# Nanobody mutations at the helical surface of an Erysipelothrix Imm-5-like protein

The starting design was a nanobody (VHH) modelled against a mostly helical surface of an Imm-5-like domain-containing protein from Erysipelothrix. The target sequence may represent a single domain of that protein.

Target: MTDTELLESLLKEAPKHIVVMWAGDCLEHALTLCRYKDVHASASLKATRDWVEGTMATDEARKRALKAHERARELTKTEHVYLLRASGHAAGTTQVKAHGIQCADYALKAVQVGKRSKRSIERKWQLDTLSNYLDKKTS

Starting nanobody: QLQLVESGGGLVQAGGSLRLSCTASGSTFIMGWFRQGPGKEREFVASIFISNGVTYYVDSVKGRFTISRDNAKNTLYLQMNSLKSEDTAVYYCAALAADPDDTDLHWGKGTRVTVSS

The two are predicted to dock like this:
Amino acid sequence: MTDTELLESLLKEAPKHIVVMWAGDCLEHALTLCRYKDVHASASLKATRDWVEGTMATDEARKRALKAHERARELTKTEHVYLLRASGHAAGTTQVKAHGIQCADYALKAVQVGKRSKRSIERKWQLDTLSNYLDKKTS
Amino acid sequence: QLQLVESGGGLVQAGGSLRLSCTASGSTFIMGWFRQGPGKEREFVASIFISNGVTYYVDSVKGRFTISRDNAKNTLYLQMNSLKSEDTAVYYCAALAADPDDTDLHWGKGTRVTVSS
């Protein structure tokens, strides 16, 4: 009985390409708030965009996800580990939509542990951002 | 603490209509409806985002159910048309509070809808 359960319910009903784009937005927002740059995070974010546009194959996006998770194991600052886990899950949505909630959760944890935002504020941002994709009247 | 009170449930014949209501005691960010049929897990039905009015529905109710809100009365509605026996369930109002310190999903006690063939 949580905001996570509501988000999971909405993502279950959403088309996969929406979940992929939205996961990229969650990752990008967290990277921006944390002021963190990493080549594997950038590559994972780009994979979400290119896959939706049809210019990247699922297998290539999966490779980028794996490299992001590999990078996460090398990092020592918890905030940055969470950002690279979010990166891996973002690119992983191209293969399995279920990675979307994991991406959102790690993005949320990164901004919380880094004291960049409150958990509740970031989760509501993620939900509001999803609503913009669900609004078929906006282009 | 945010309180949600549902009403409008009842017995209706297949093909009929019902309108459910849910009144919230405070400001909300998202409101929605879930349902639990006999022997089933609770499932999402429809939601409305208060900030932009965006609605979202589970596929099985699209075109038959309409979620709406009366801001002046702080009341959520679910208009259910073309009801089927599969729609028989306890319907729960759910909401996230607008208060950023309230992270719980709040639930009403539910209202029973029975669709007879």

Residues were numbered sequentially along each chain, not by an antibody scheme. All structures and effects on binding came from a structure prediction model and should be read as plausible estimates, not measurements.

Binder residues I30, F34, F44, F49, L96 and L105 covered a hydrophobic patch built around target L6, L10 and L127. On one side, binder Y56 hydrogen-bonded to the backbone of target E13 and A14, while binder S51 and N52 met target D128 and S131. On the other, the binder loop from A97 to T103 ran past target K118, S120 and K124. Each candidate was compared with the parent sequence, meaning the best design up to that point.

## L105S

Binder L105 rested against M1, T2 and L6 at the target's N-terminus. With serine in its place, predicted binding was greatly reduced, and the mutation was dropped. No reliable pose emerged, but a small polar side chain probably could not replace leucine's hydrophobic contact.

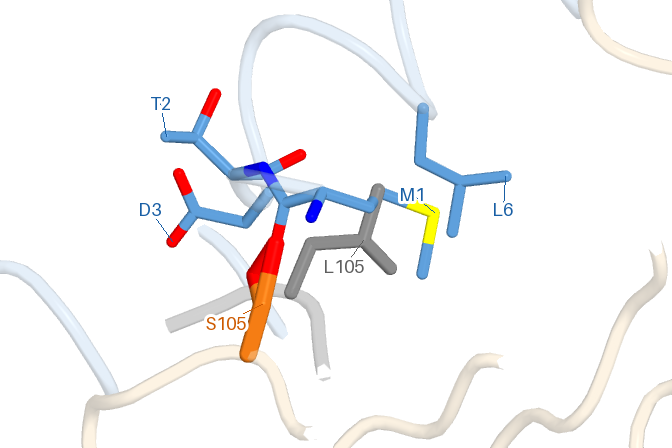
L105S beside target M1, T2, D3 and L6, with the old side chain in gray, the new one in orange and target residues in blue. These views use one predicted model apiece and draw its polar contacts as dashes; some don't hold up in repeat predictions, and the text doesn't count them.

## L105H

The same leucine, in contact with target M1, T2 and L6, was changed to histidine. This candidate came out far behind in the prediction and was discarded. Its placement on the target was uncertain, although the result suggested that a flat, polar ring was a poor substitute for an aliphatic side chain.

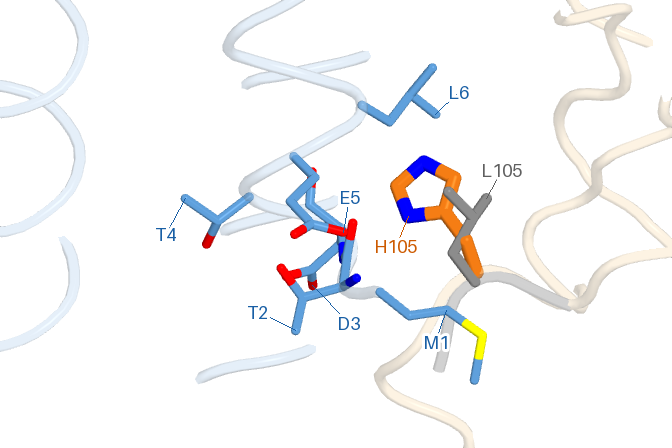
L105H overlaid on the parent sequence's pose, with target residues M1 through L6.

## I30L

Binder I30, which touched target L6 and L127, was replaced by its isomer leucine. The mutation was predicted to diminish binding, so isoleucine stayed. The model did not settle on a binding geometry. Isoleucine's branch close to the backbone may have suited the space between the two target leucines better.

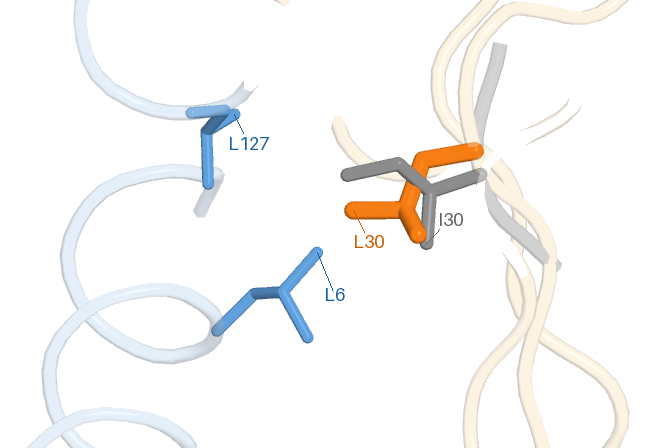
I30L with target L6 and L127.

## I30M

Methionine was next to replace binder I30 against target L6 and L127. Predicted binding fell sharply, and the parent sequence was retained. The pose was too uncertain for contacts to be assigned, but a flexible, unbranched chain plausibly filled this site less snugly.

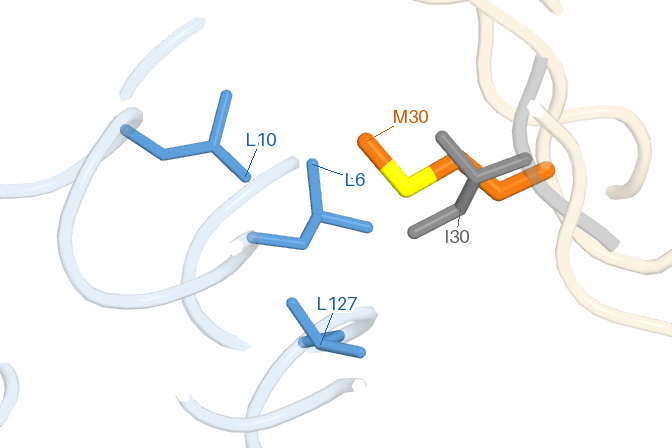
I30M with target L6, L10 and L127.

## S51R

Binder S51, hydrogen-bonded to target D128, became arginine. The candidate came out ahead in the prediction and became the parent sequence. R51 lay against D128, formed a salt bridge with it and hydrogen-bonded to target N132. Its positive charge and longer reach probably allowed it to engage two polar residues a helical turn apart.

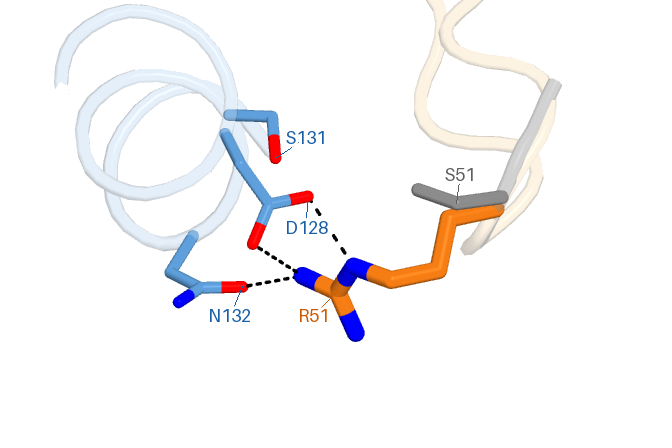
S51R near target D128, S131 and N132.

## N52L

In the new parent sequence, binder N52 hydrogen-bonded to target S131 and N132. Changing it to leucine reduced predicted binding, and the mutation was not kept. L52 touched N132 but could make neither hydrogen bond. That loss apparently outweighed contacts gained elsewhere, between binder R42 and target M1 and between binder F49 and target L10.

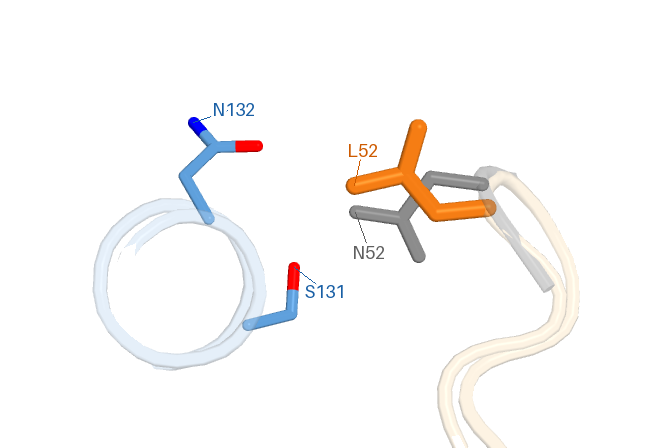
N52L next to target S131 and N132.

## P100L

Binder P100, whose backbone hydrogen-bonded to target S120, was mutated to leucine. This was predicted to boost binding, making S51R+P100L the parent sequence. L100 preserved the backbone bond and added contact with target I121. Pairing two aliphatic side chains was the likely benefit, although removing proline's constraint on the loop may also have helped.

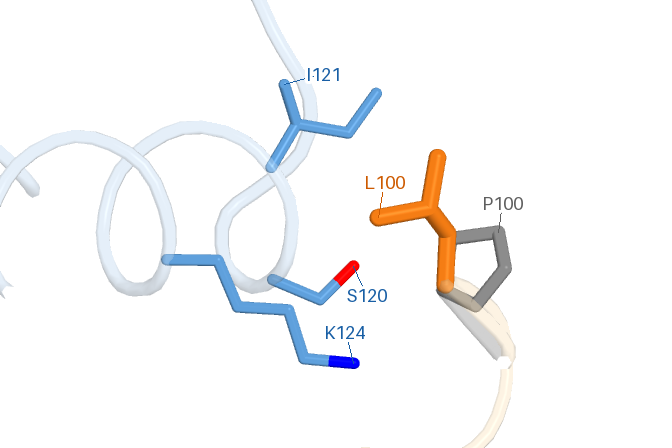
P100L with target S120, I121 and K124.

## R51S

Binder R51, salt-bridged to target D128 and hydrogen-bonded to target N132, was returned to serine. The reversion came out behind in the prediction, so arginine was carried forward. S51 only grazed D128 and no longer reached N132, supporting the inference that arginine's polar contacts still mattered with L100 present.

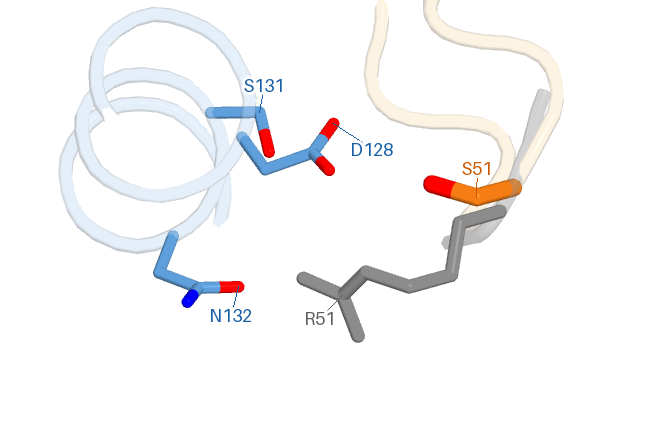
R51S near target D128, S131 and N132.

## Y56K

Binder Y56 hydrogen-bonded to the backbone of target E13 and A14 and lay against both residues and target L134. Lysine at this position was predicted to diminish binding severely and was rejected. K56 contacted target L10, E13 and L134 and kept the bond to the E13 backbone, but it lost A14 and made no salt bridge with E13. Binder F34, V58 and L105 also lost contact with target S9, E13 and M1, respectively. The rigid aromatic ring may therefore have helped seat the wider interface.

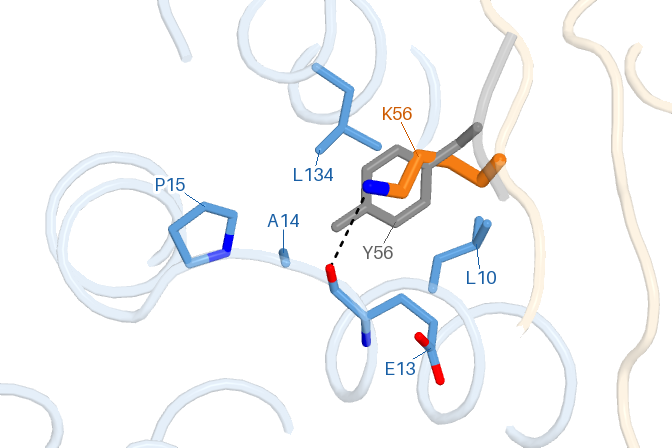
Y56K among target L10, E13, A14, P15 and L134.

## L105I

Isoleucine was substituted for binder L105, which sat on target M1, T2 and L6. Predicted binding was reduced, and leucine remained. I105 kept those partners and added target D3, so the contacts did not explain the result. The position of the side-chain branch may have mattered as well as hydrophobicity.

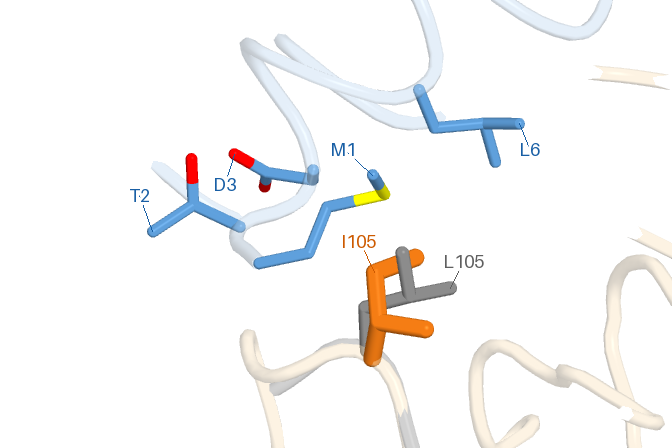
L105I beside target M1, T2, D3 and L6.

## I30M on S51R+P100L

Binder I30, still touching target L6 and L127, was changed to methionine in the updated parent sequence. The candidate came out behind in the prediction and was set aside. M30 contacted target L6 and L10 but left L127. Elsewhere, binder Y56 gained contact with target L10, and binder F44 lost target E13. Isoleucine's compact shape seemed better suited to bridging L6 and L127.

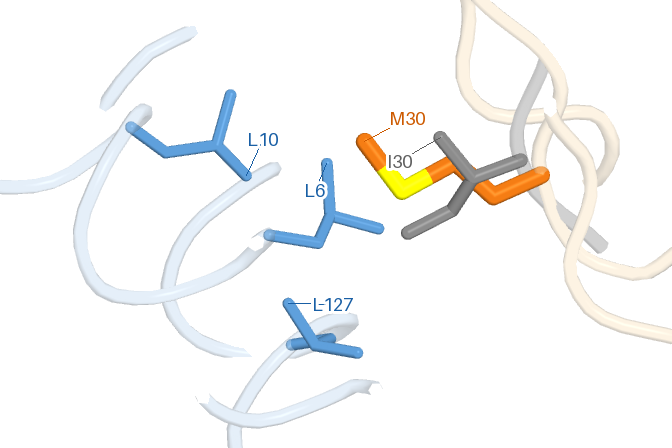
I30M shown with target L6, L10 and L127.

## T103Y

Binder T103, which leaned on target S120, became tyrosine. Predicted binding was essentially unchanged, and the mutation was not adopted. Y103 touched target R119 and S120, and its backbone hydrogen-bonded to that of target D3. The added contacts brought no clear gain, perhaps because a large ring offered little among these polar residues.

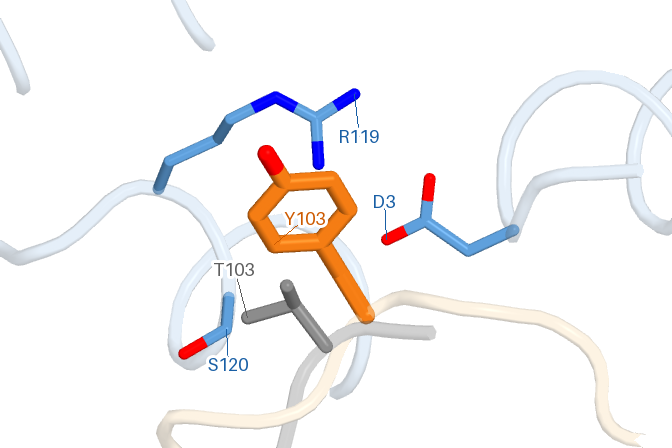
T103Y with target D3, R119 and S120.

## L105F

Phenylalanine replaced binder L105 at its contact with target M1, T2 and L6. The prediction put this candidate far behind the parent sequence, which was kept. F105 retained only L6. Binder L96 also lost target L6, and binder F44 and V58 lost target E13. The ring was probably too bulky or rigid for a site that suited leucine, and it may have shifted the binder.

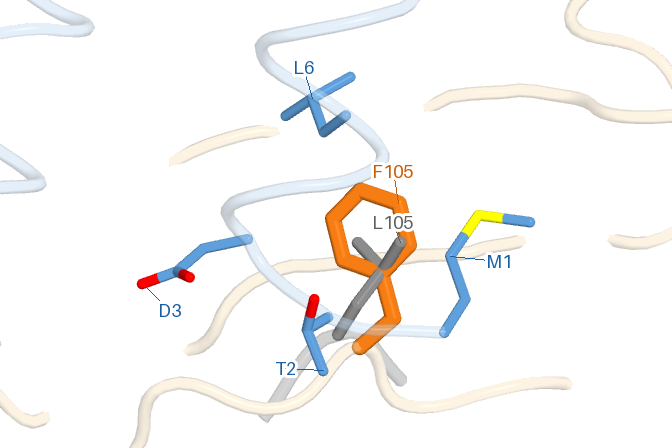
L105F beside target M1, T2, D3 and L6.

## A98V

Binder A98, in only marginal contact with target K124, was mutated to valine. The candidate came out about level in the prediction, so alanine stayed. V98 hydrogen-bonded to K124 through its backbone, and binder Y56 gained contact with target L10. The larger side chain found no hydrophobic partner of its own, which may explain the lack of benefit.

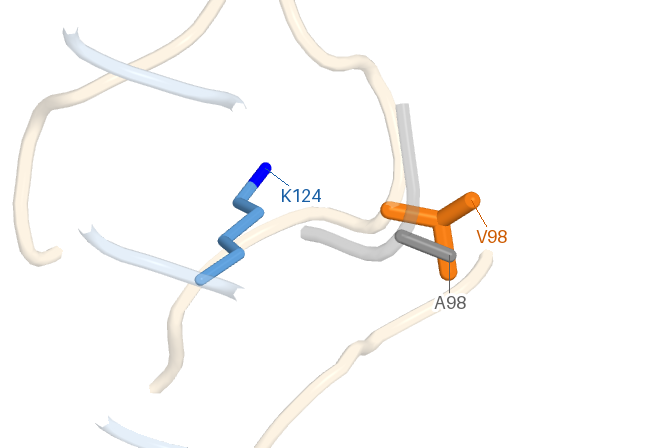
A98V next to target K124.

## T103D

Aspartate was introduced at binder T103, where threonine touched target S120. Predicted binding was improved, and the mutation was kept. D103 maintained the S120 contact and formed a salt bridge with target R119. This attraction, available to neither threonine nor tyrosine, apparently outweighed repulsion from the nearby target D3.

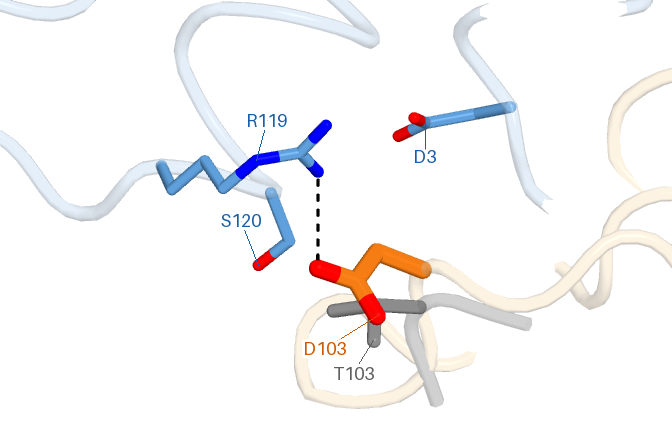
T103D with target D3, R119 and S120.

## S51R+P100L+T103D

The best design overall was S51R+P100L+T103D. It came out far ahead of the starting nanobody in the prediction, and its interface was modelled with confidence.

Final nanobody: QLQLVESGGGLVQAGGSLRLSCTASGSTFIMGWFRQGPGKEREFVASIFIRNGVTYYVDSVKGRFTISRDNAKNTLYLQMNSLKSEDTAVYYCAALAADLDDDDLHWGKGTRVTVSS

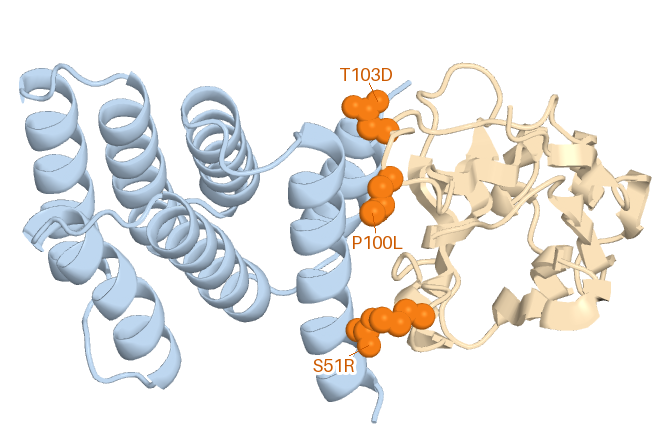
The whole final complex, with the target in pale blue, the binder in pale orange and the S51R+P100L+T103D side chains as orange spheres.

The predictions favored a binder that covered the target's hydrophobic patch with closely fitting aliphatic side chains: isoleucine at binder position 30 between target L6 and L127, and leucine at position 105 against target M1, T2 and L6. They also preferred tyrosine to lysine at position 56, by the target E13 and A14 backbone, and hydrogen-bonding asparagine to leucine at position 52, by target S131. Binder F29, F34, F44 and F49, along with the backbone bonds from binder A97 and D99 to target K124, remained part of the interface, although those residues were never mutated.

Predicted gains came from matching side chains to target residues around that core: a long, positive arginine at binder position 51 for target D128 and N132, a hydrophobic leucine at 100 for target I121, and a negative aspartate at 103 for target R119. Extra bulk alone at 98 or 103 made little difference. The predictions argued against polar or aromatic residues at 105, methionine at 30, and even exchanges between leucine and isoleucine at either position.